The target is a DUF3805 domain-containing protein from the unclassified candidate division Zixibacteria, and the sequence used here may represent a single domain of it.

Target sequence: MKVDQRIIDRSSWDEINIDNWFKALIPPSWEVDDDDEEVIIFDPDGFGELNISFLEKVNGRSKRDIASEIIAGWADEFGQKIEYEASIIKRSRDILIVTADFISDEPEGEIEYWRIFAVIGNRLALDVNYSCDIEDRSREEEIIEGIVDSIELTEEDDIIEALTRDEEDK

The site combines a helical stretch (Glu156, Asp157, Ile159, Ile160, Leu163 and Thr164) with strand residues (Ile18, Trp21, Asp34, Val39, Phe54, Leu55 and Leu124) and loop residues (Asp19, Asp36, Glu37, Glu56, Asn59 and Arg123). The starting design is a helical minibinder of 65 residues, for which no reliable placement on the target is obtained.

Starting binder sequence: SPVTPEELEAFSELVSAYAALAGLSPEEAERRRRAYANGSKRDRRLLMMIVERKYREELERQAKQ

Modelled complex:
Amino acid sequence: MKVDQRIIDRSSWDEINIDNWFKALIPPSWEVDDDDEEVIIFDPDGFGELNISFLEKVNGRSKRDIASEIIAGWADEFGQKIEYEASIIKRSRDILIVTADFISDEPEGEIEYWRIFAVIGNRLALDVNYSCDIEDRSREEEIIEGIVDSIELTEEDDIIEALTRDEEDK
Amino acid sequence: SPVTPEELEAFSELVSAYAALAGLSPEEAERRRRAYANGSKRDRRLLMMIVERKYREELERQAKQ
């Protein structure tokens, strides 16, 4: 429906599946750099990088509390505990996504724009961040929102089964 | 990076405690230990997180009985 929160067409996008962790949709020309600790998604001819890592503990706390903690941690990192605004961009029974923006200003460097997405599922949470030069902050905005909105977290029982399946008979 | 002996010992103790509490078979416990020992750093973090949560939830469940 047009009333939902997305208007970007993703029908031509590719599905990526980060084994035992999450799935997402990305535009055809975008690339993925997956290592043990984080996944980086970017357009090689583009402007910024989307970084995805998971949080180790989602322990019976409400999704909103966890999202607030992630965002507050980033605000502390940027020295902006008092002057940031967080907003909910997706909420359902199964997922909460909260976002906040920050600016990193170094005297000798370029001013960087950062947009943080706390993606909270029932059992897993992702720390998602997009960064680029401040001049470029809106160039990939709709695409980044489309990618983040497409994230599906792997269920815990499926993760355990996938990780232990190949260890039979060893 | 390869698992350290200290990491594997900590995970093995957790899995043994969970197995005793929840009735996980020795075979299933050993499969989890092997998956941890042979897993990537990300796999090990996921396994630890999930088994810790299951253990804690089972402790809480049994405490309410």

All structures and binding outcomes below are computed predictions, with no affinity measurements behind them. Each trial mutates the template, meaning the best design so far, and is compared with it. Mutations always refer to the binder.

## Trial 1: K54R and E57D

Two positions in binder helix 3 change together, through K54R and E57D. Because the starting complex is uncertain, neither Lys54 nor Glu57 has contacts that can be assigned. Binding to the target is modelled for the double mutant, and the result is a gain over the template.

The binder now adopts a defined pose, in which Arg54 forms salt bridges with target Glu156 and Asp157, while Asp57 only grazes target Arg123. The broad guanidinium group of arginine may be well suited to spanning neighbouring carboxylates, although the trial does not separate the two mutations. Both are carried forward.

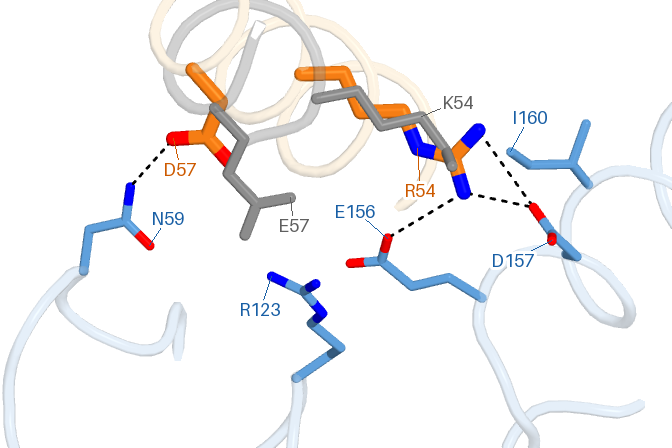
Close-up of K54R and E57D with target Asn59, Arg123, Glu156, Asp157 and Ile160, showing old side chains in gray, new ones in orange and target residues in blue. The close-ups each come from a single predicted structure, whose polar contacts are dashed; the text goes by what most predictions agree on, which may be fewer bonds.

## Trial 2: S1T and R53Y

S1T alters the binder's N-terminal loop, where Ser1 lightly contacts target Asp36. R53Y replaces a helix 3 arginine that pairs with target Glu156 and rests against target Arg123, close to its positive charge. The binder with both mutations is predicted to bind far less avidly than the template.

No dependable pose remains. Tyrosine removes the charge repulsion, but it also gives up the salt bridge and may be too bulky for this polar spot. A contribution from S1T cannot be excluded, and neither mutation is kept.

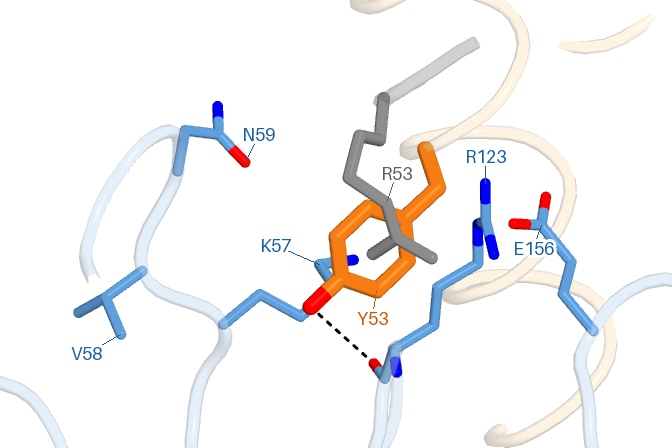
Close-up of R53Y with target Lys57, Val58, Asn59, Arg123 and Glu156.

## Trial 3: A35I

A35I enlarges a residue in binder helix 2 that lies against target Thr164. In the prediction, this mutant looks like a large step backward.

The complex can no longer be modelled with confidence. An alanine in direct contact suggests a close approach between the two helices, which may leave no room for a β-branched isoleucine. Ala35 is retained.

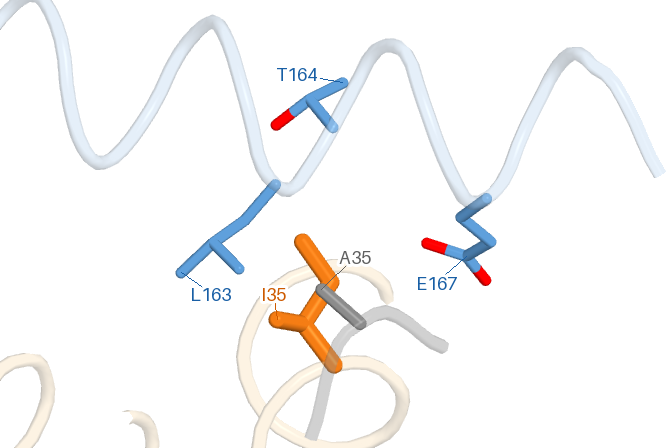
Close-up of A35I with target Leu163, Thr164 and Glu167.

## Trial 4: R32N and L46I

R32N shortens a helix 2 residue that makes marginal contact with target Ile160 and Thr164. L46I reshapes a helix 3 residue seated on target Trp21 and Phe54. Computed binding for this variant shows a loss relative to the template.

Its placement on the target is uncertain. Isoleucine branches closer to the backbone than leucine and may fit the aromatic surface less well, while asparagine is a poor helix former with little to offer Ile160. Either could be responsible, and both mutations are discarded.

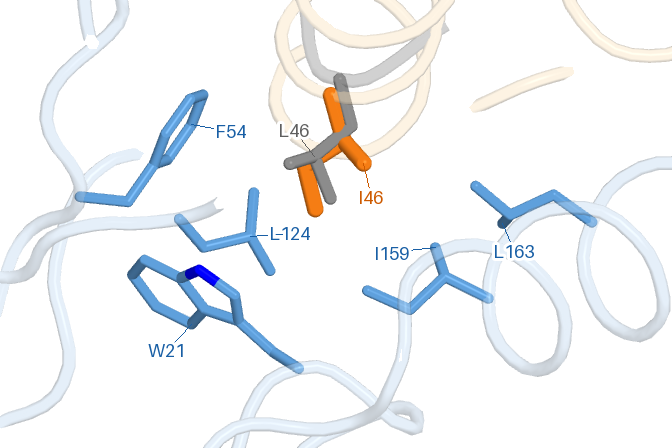
Close-up of L46I with target Trp21, Phe54, Leu124, Ile159 and Leu163.

## Trial 5: R34F

Arg34, in binder helix 2, forms a salt bridge with target Asp166, and R34F substitutes an aromatic ring. The mutant is expected to bind less avidly than the template.

No reliable pose is found. Phenylalanine is plausibly a poor match for these acidic surroundings, but the result does not establish that the salt bridge itself is required. The template is unchanged.

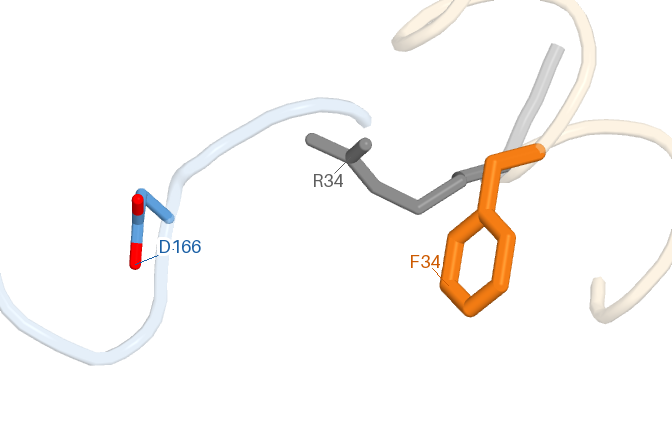
Close-up of R34F with target Asp166.

## Trial 6: K41E

K41E reverses a charge in binder helix 3, where Lys41 lies against target Asp36 and Glu37 and forms a salt bridge with the latter. By the model's estimate, the mutant is a step backward.

The pose becomes uncertain. The likely cause is repulsion between the new carboxylate and the acidic target loop, and the mutation is dropped.

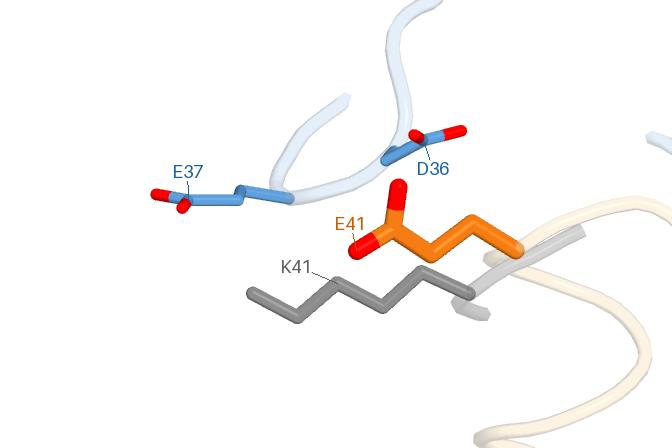
Close-up of K41E with target Asp36 and Glu37.

## Trial 7: R45N

R45N replaces a helix 3 arginine that both pairs with target Glu37 and leans on target Phe54. The predicted effect on binding is a loss relative to the template.

The variant lacks a well-defined complex. Arginine offers a long stem to the aromatic ring and a charged tip to the carboxylate, and the short, neutral asparagine probably serves neither role. Arg45 stays.

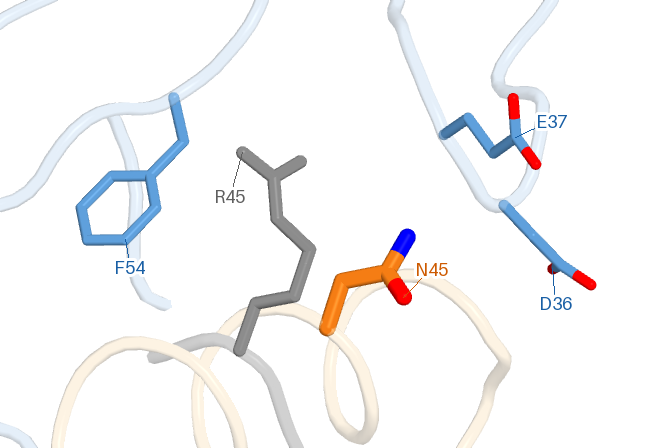
Close-up of R45N with target Asp36, Glu37 and Phe54.

## Trial 8: R54V

R54V revisits the helix 3 arginine introduced in trial 1, which bridges target Glu156 and Asp157. According to the prediction, the valine mutant should bind less avidly than the template.

Confidence in the pose is lost. Valine has neither the reach nor the charge to engage these carboxylates. Since Asp57 is still present, the result supports a contribution from Arg54 itself, which is retained.

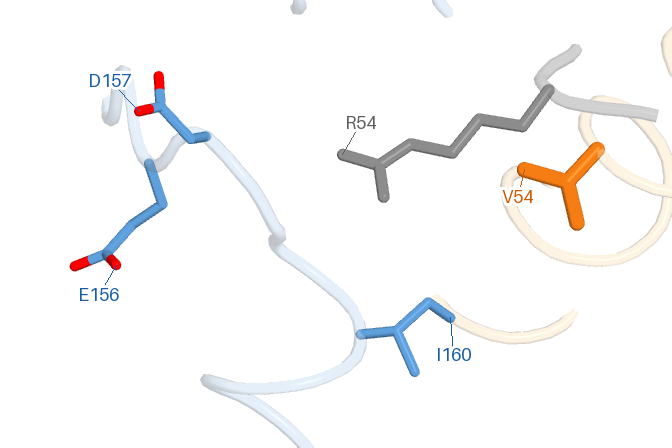
Close-up of R54V with target Glu156, Asp157 and Ile160.

## Trial 9: L46F

L46F places a larger, aromatic side chain at the helix 3 position that contacts target Trp21 and Phe54. As modelled, the mutant looks like a major setback.

It has no trustworthy placement on the target. Hydrophobic character is preserved, so the problem is probably one of shape, with a rigid ring failing to fit where leucine does. The template keeps Leu46.

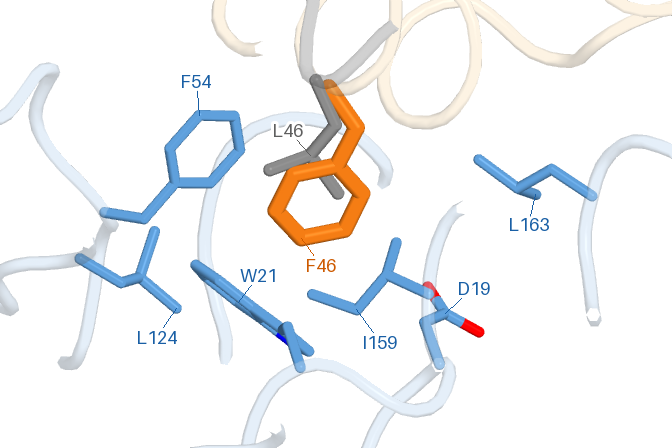
Close-up of L46F with target Asp19, Trp21, Phe54, Leu124, Ile159 and Leu163.

## Trial 10: R53H

R53H, made alone, changes the helix 3 arginine that pairs with target Glu156 while lying against the like-charged target Arg123. Modelling of binding for this variant gives a gain over the template.

His53 maintains contact with Arg123 and forms a hydrogen bond to Glu156, and binder Asp57 gains a salt bridge with Arg123. A largely neutral imidazole probably relieves the repulsion while preserving a polar link to Glu156. Its compact size may distinguish it from the tyrosine of trial 2. R53H joins the template.

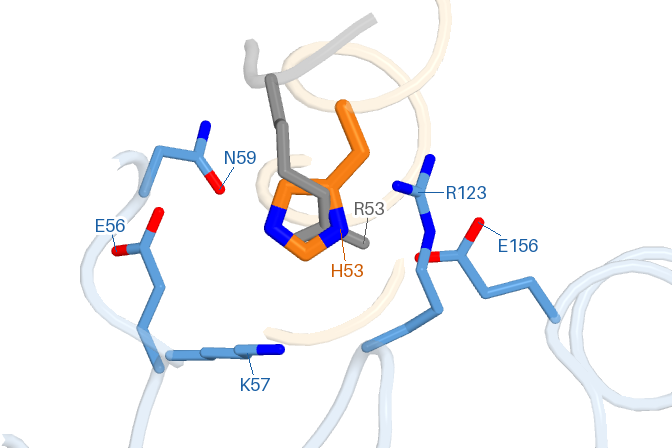
Close-up of R53H with target Glu56, Lys57, Asn59, Arg123 and Glu156.

## Trial 11: R42Y and L46V

R42Y and L46V both fall in binder helix 3. Arg42 forms salt bridges with target Asp19 and Asp34 and rests on target Trp21, while Leu46 contacts Trp21 and Phe54. The double mutant is predicted to bind much less avidly than the template.

A pose is still obtained. Tyr42 contacts target Asp19, Trp21, Asp35 and Asp36 and hydrogen bonds to the backbone of Asp35 and Glu37. Val46 touches target Trp21, Phe54, Leu124 and Ile159. Elsewhere, binder Arg31 engages target Glu161 and Thr164, and Ala35 shifts from Thr164 to Leu163. Binder Arg34 loses target Asp166, and binder Ile50 loses target Ile159.

The new contacts probably fail to compensate for the salt bridges of Arg42, although the smaller valine may share the blame. Neither mutation is kept.

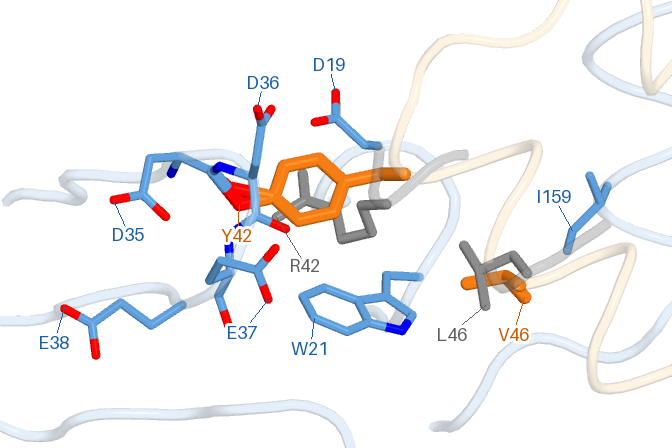
Close-up of R42Y and L46V with target Asp19, Trp21, Asp35, Asp36, Glu37, Glu38 and Ile159.

## Trial 12: R31K

R31K is a conservative change in binder helix 2, where Arg31 only brushes target Thr164 and Asp166. In the calculation, the mutant looks essentially equivalent to the template.

Lys31 keeps a slight contact with Thr164, consistent with a peripheral position that accepts either basic residue. The salt bridge between binder Arg34 and target Asp166 disappears without evident cost, suggesting that it is dispensable and that the R34F result reflects something more than its removal. The template remains as it was.

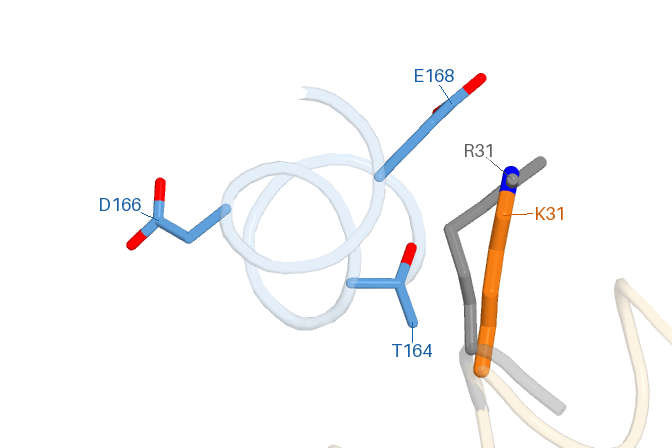
Close-up of R31K with target Thr164, Asp166 and Glu168.

## Trial 13: R42K

R42K preserves the positive charge of the helix 3 residue that bridges target Asp19 and Asp34 and lies on Trp21. Binding computed for this variant shows a large loss relative to the template.

The binder can no longer be placed reliably. Charge alone thus appears insufficient. The flat guanidinium group can hydrogen bond in several directions while lying against an indole ring, which lysine's amine cannot reproduce. This reading also fits the tyrosine variant of trial 11, and Arg42 is retained.

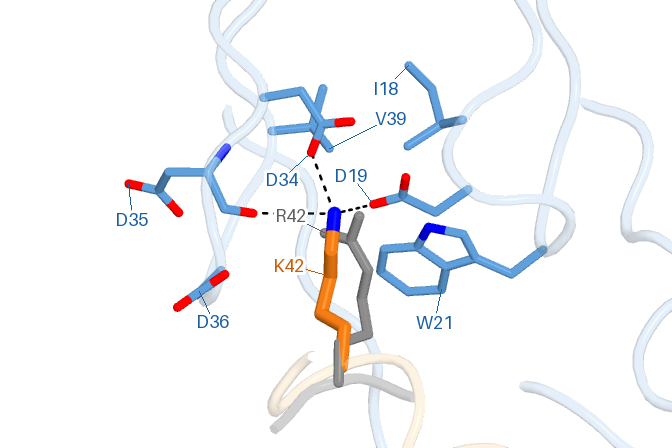
Close-up of R42K with target Ile18, Asp19, Trp21, Asp34, Asp35, Asp36 and Val39.

## Trial 14: R32L

R32L makes a helix 2 position hydrophobic, replacing an arginine that just reaches target Ile160 and Thr164. This binder is expected to bind far more avidly than the template.

Leu32 sits against Ile160, while the salt bridge from binder Arg34 to target Asp166 is again lost. Leucine probably covers the nonpolar Ile160 side chain better than a charged or polar residue can, and unlike the asparagine of trial 4, it favors a helix. R32L is carried forward.

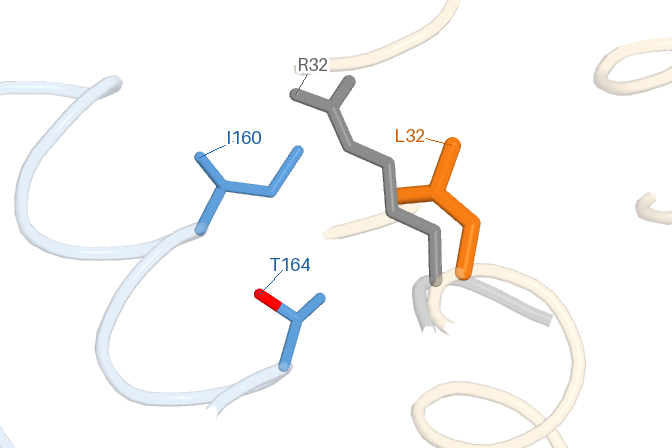
Close-up of R32L with target Ile160 and Thr164.

## Trial 15: L46G

L46G removes the helix 3 side chain that, in the current template, contacts target Trp21, Phe54 and Ile159. The prediction marks this mutant as a large step backward.

Gly46 scarcely reaches Trp21 and Phe54, and the interface rearranges. Binder Asp43 gains a hydrogen bond to Trp21, Ile50 meets the same residue, and Ala35 meets target Leu163. However, binder Arg45 and Met49 both leave Phe54, and His53 loses its hydrogen bond to Glu156. Glycine probably leaves a cavity and weakens the helix. Together with the earlier variants, this suggests a pocket matched to leucine, which is kept.

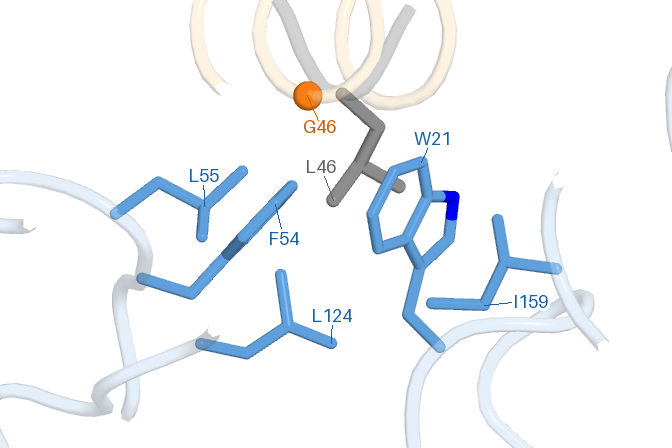
Close-up of L46G with target Trp21, Phe54, Leu55, Leu124 and Ile159.

## Trial 16: K41L

K41L neutralizes the helix 3 lysine that lies against target Glu37 and forms a salt bridge with it. Predicted binding for this variant is on a par with the template.

Leu41 preserves the contact with Glu37 without the ion pair. A positive charge therefore seems optional here, and the loss with K41E more likely reflects the added negative charge. The mutation is not adopted.

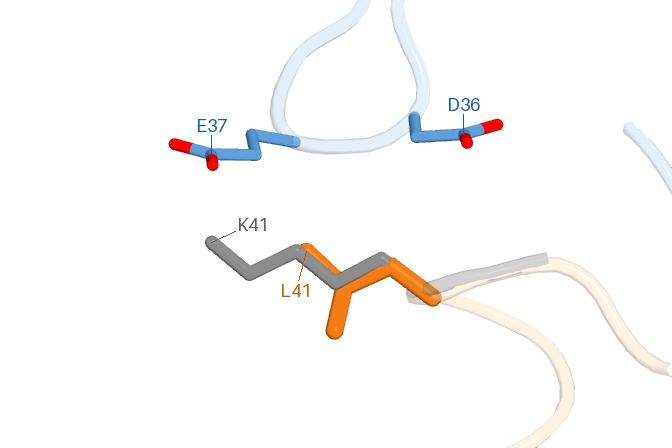
Close-up of K41L with target Asp36 and Glu37.

## Final design and interface preferences

The best design is the template produced by trial 14, carrying R32L, R53H, K54R and E57D. Its predicted binding is far better than that of the starting design, and its interface is modelled with confidence.

Final binder sequence: SPVTPEELEAFSELVSAYAALAGLSPEEAERLRRAYANGSKRDRRLLMMIVEHRYRDELERQAKQ

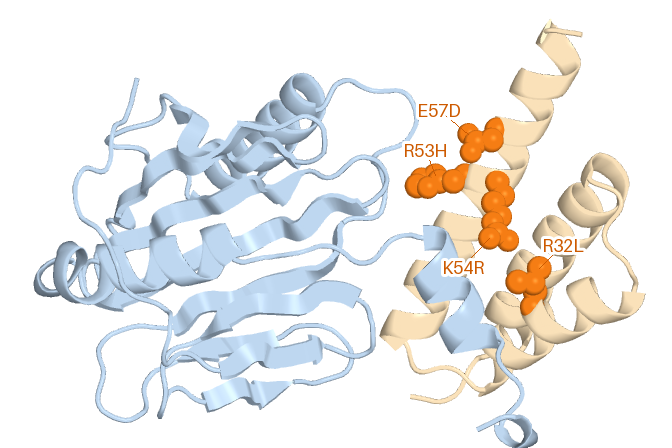
The whole final complex, with the target in pale blue, the binder in pale orange and the side chains that differ from the start as orange spheres.

The predictions favor a closely fitted hydrophobic centre, supplied mainly by binder helix 3. Leu46 occupies the surface formed by target Trp21, Phe54 and Ile159, and every variant that replaces it fares worse. Binder Leu47, Met49 and Ile50 extend the coverage to target Leu124, Ile160 and Leu163, although their preferences are untested. From helix 2, the models favor leucine at position 32 against Ile160 and a small residue at position 35 against Thr164.

Around this centre, the favored side chains complement the local charge. Binder Arg42 pairs with target Asp19 and Asp34, and lysine is no substitute. In the final model, Arg45 engages target Phe54 and Glu56, and Arg54 engages target Asp157 and Ile160. Beside the basic target Arg123, the preferred arrangement is a compact, polar His53 that hydrogen bonds to Glu156, with Asp57 supplying the countercharge. Binder position 31 tolerates lysine, and position 41 tolerates leucine.

The predictions argue against an acidic residue at binder position 41, phenylalanine at 34, added bulk at 35, any of the tested changes in size or shape at 46, and short, neutral replacements for the arginines at 45 and 54.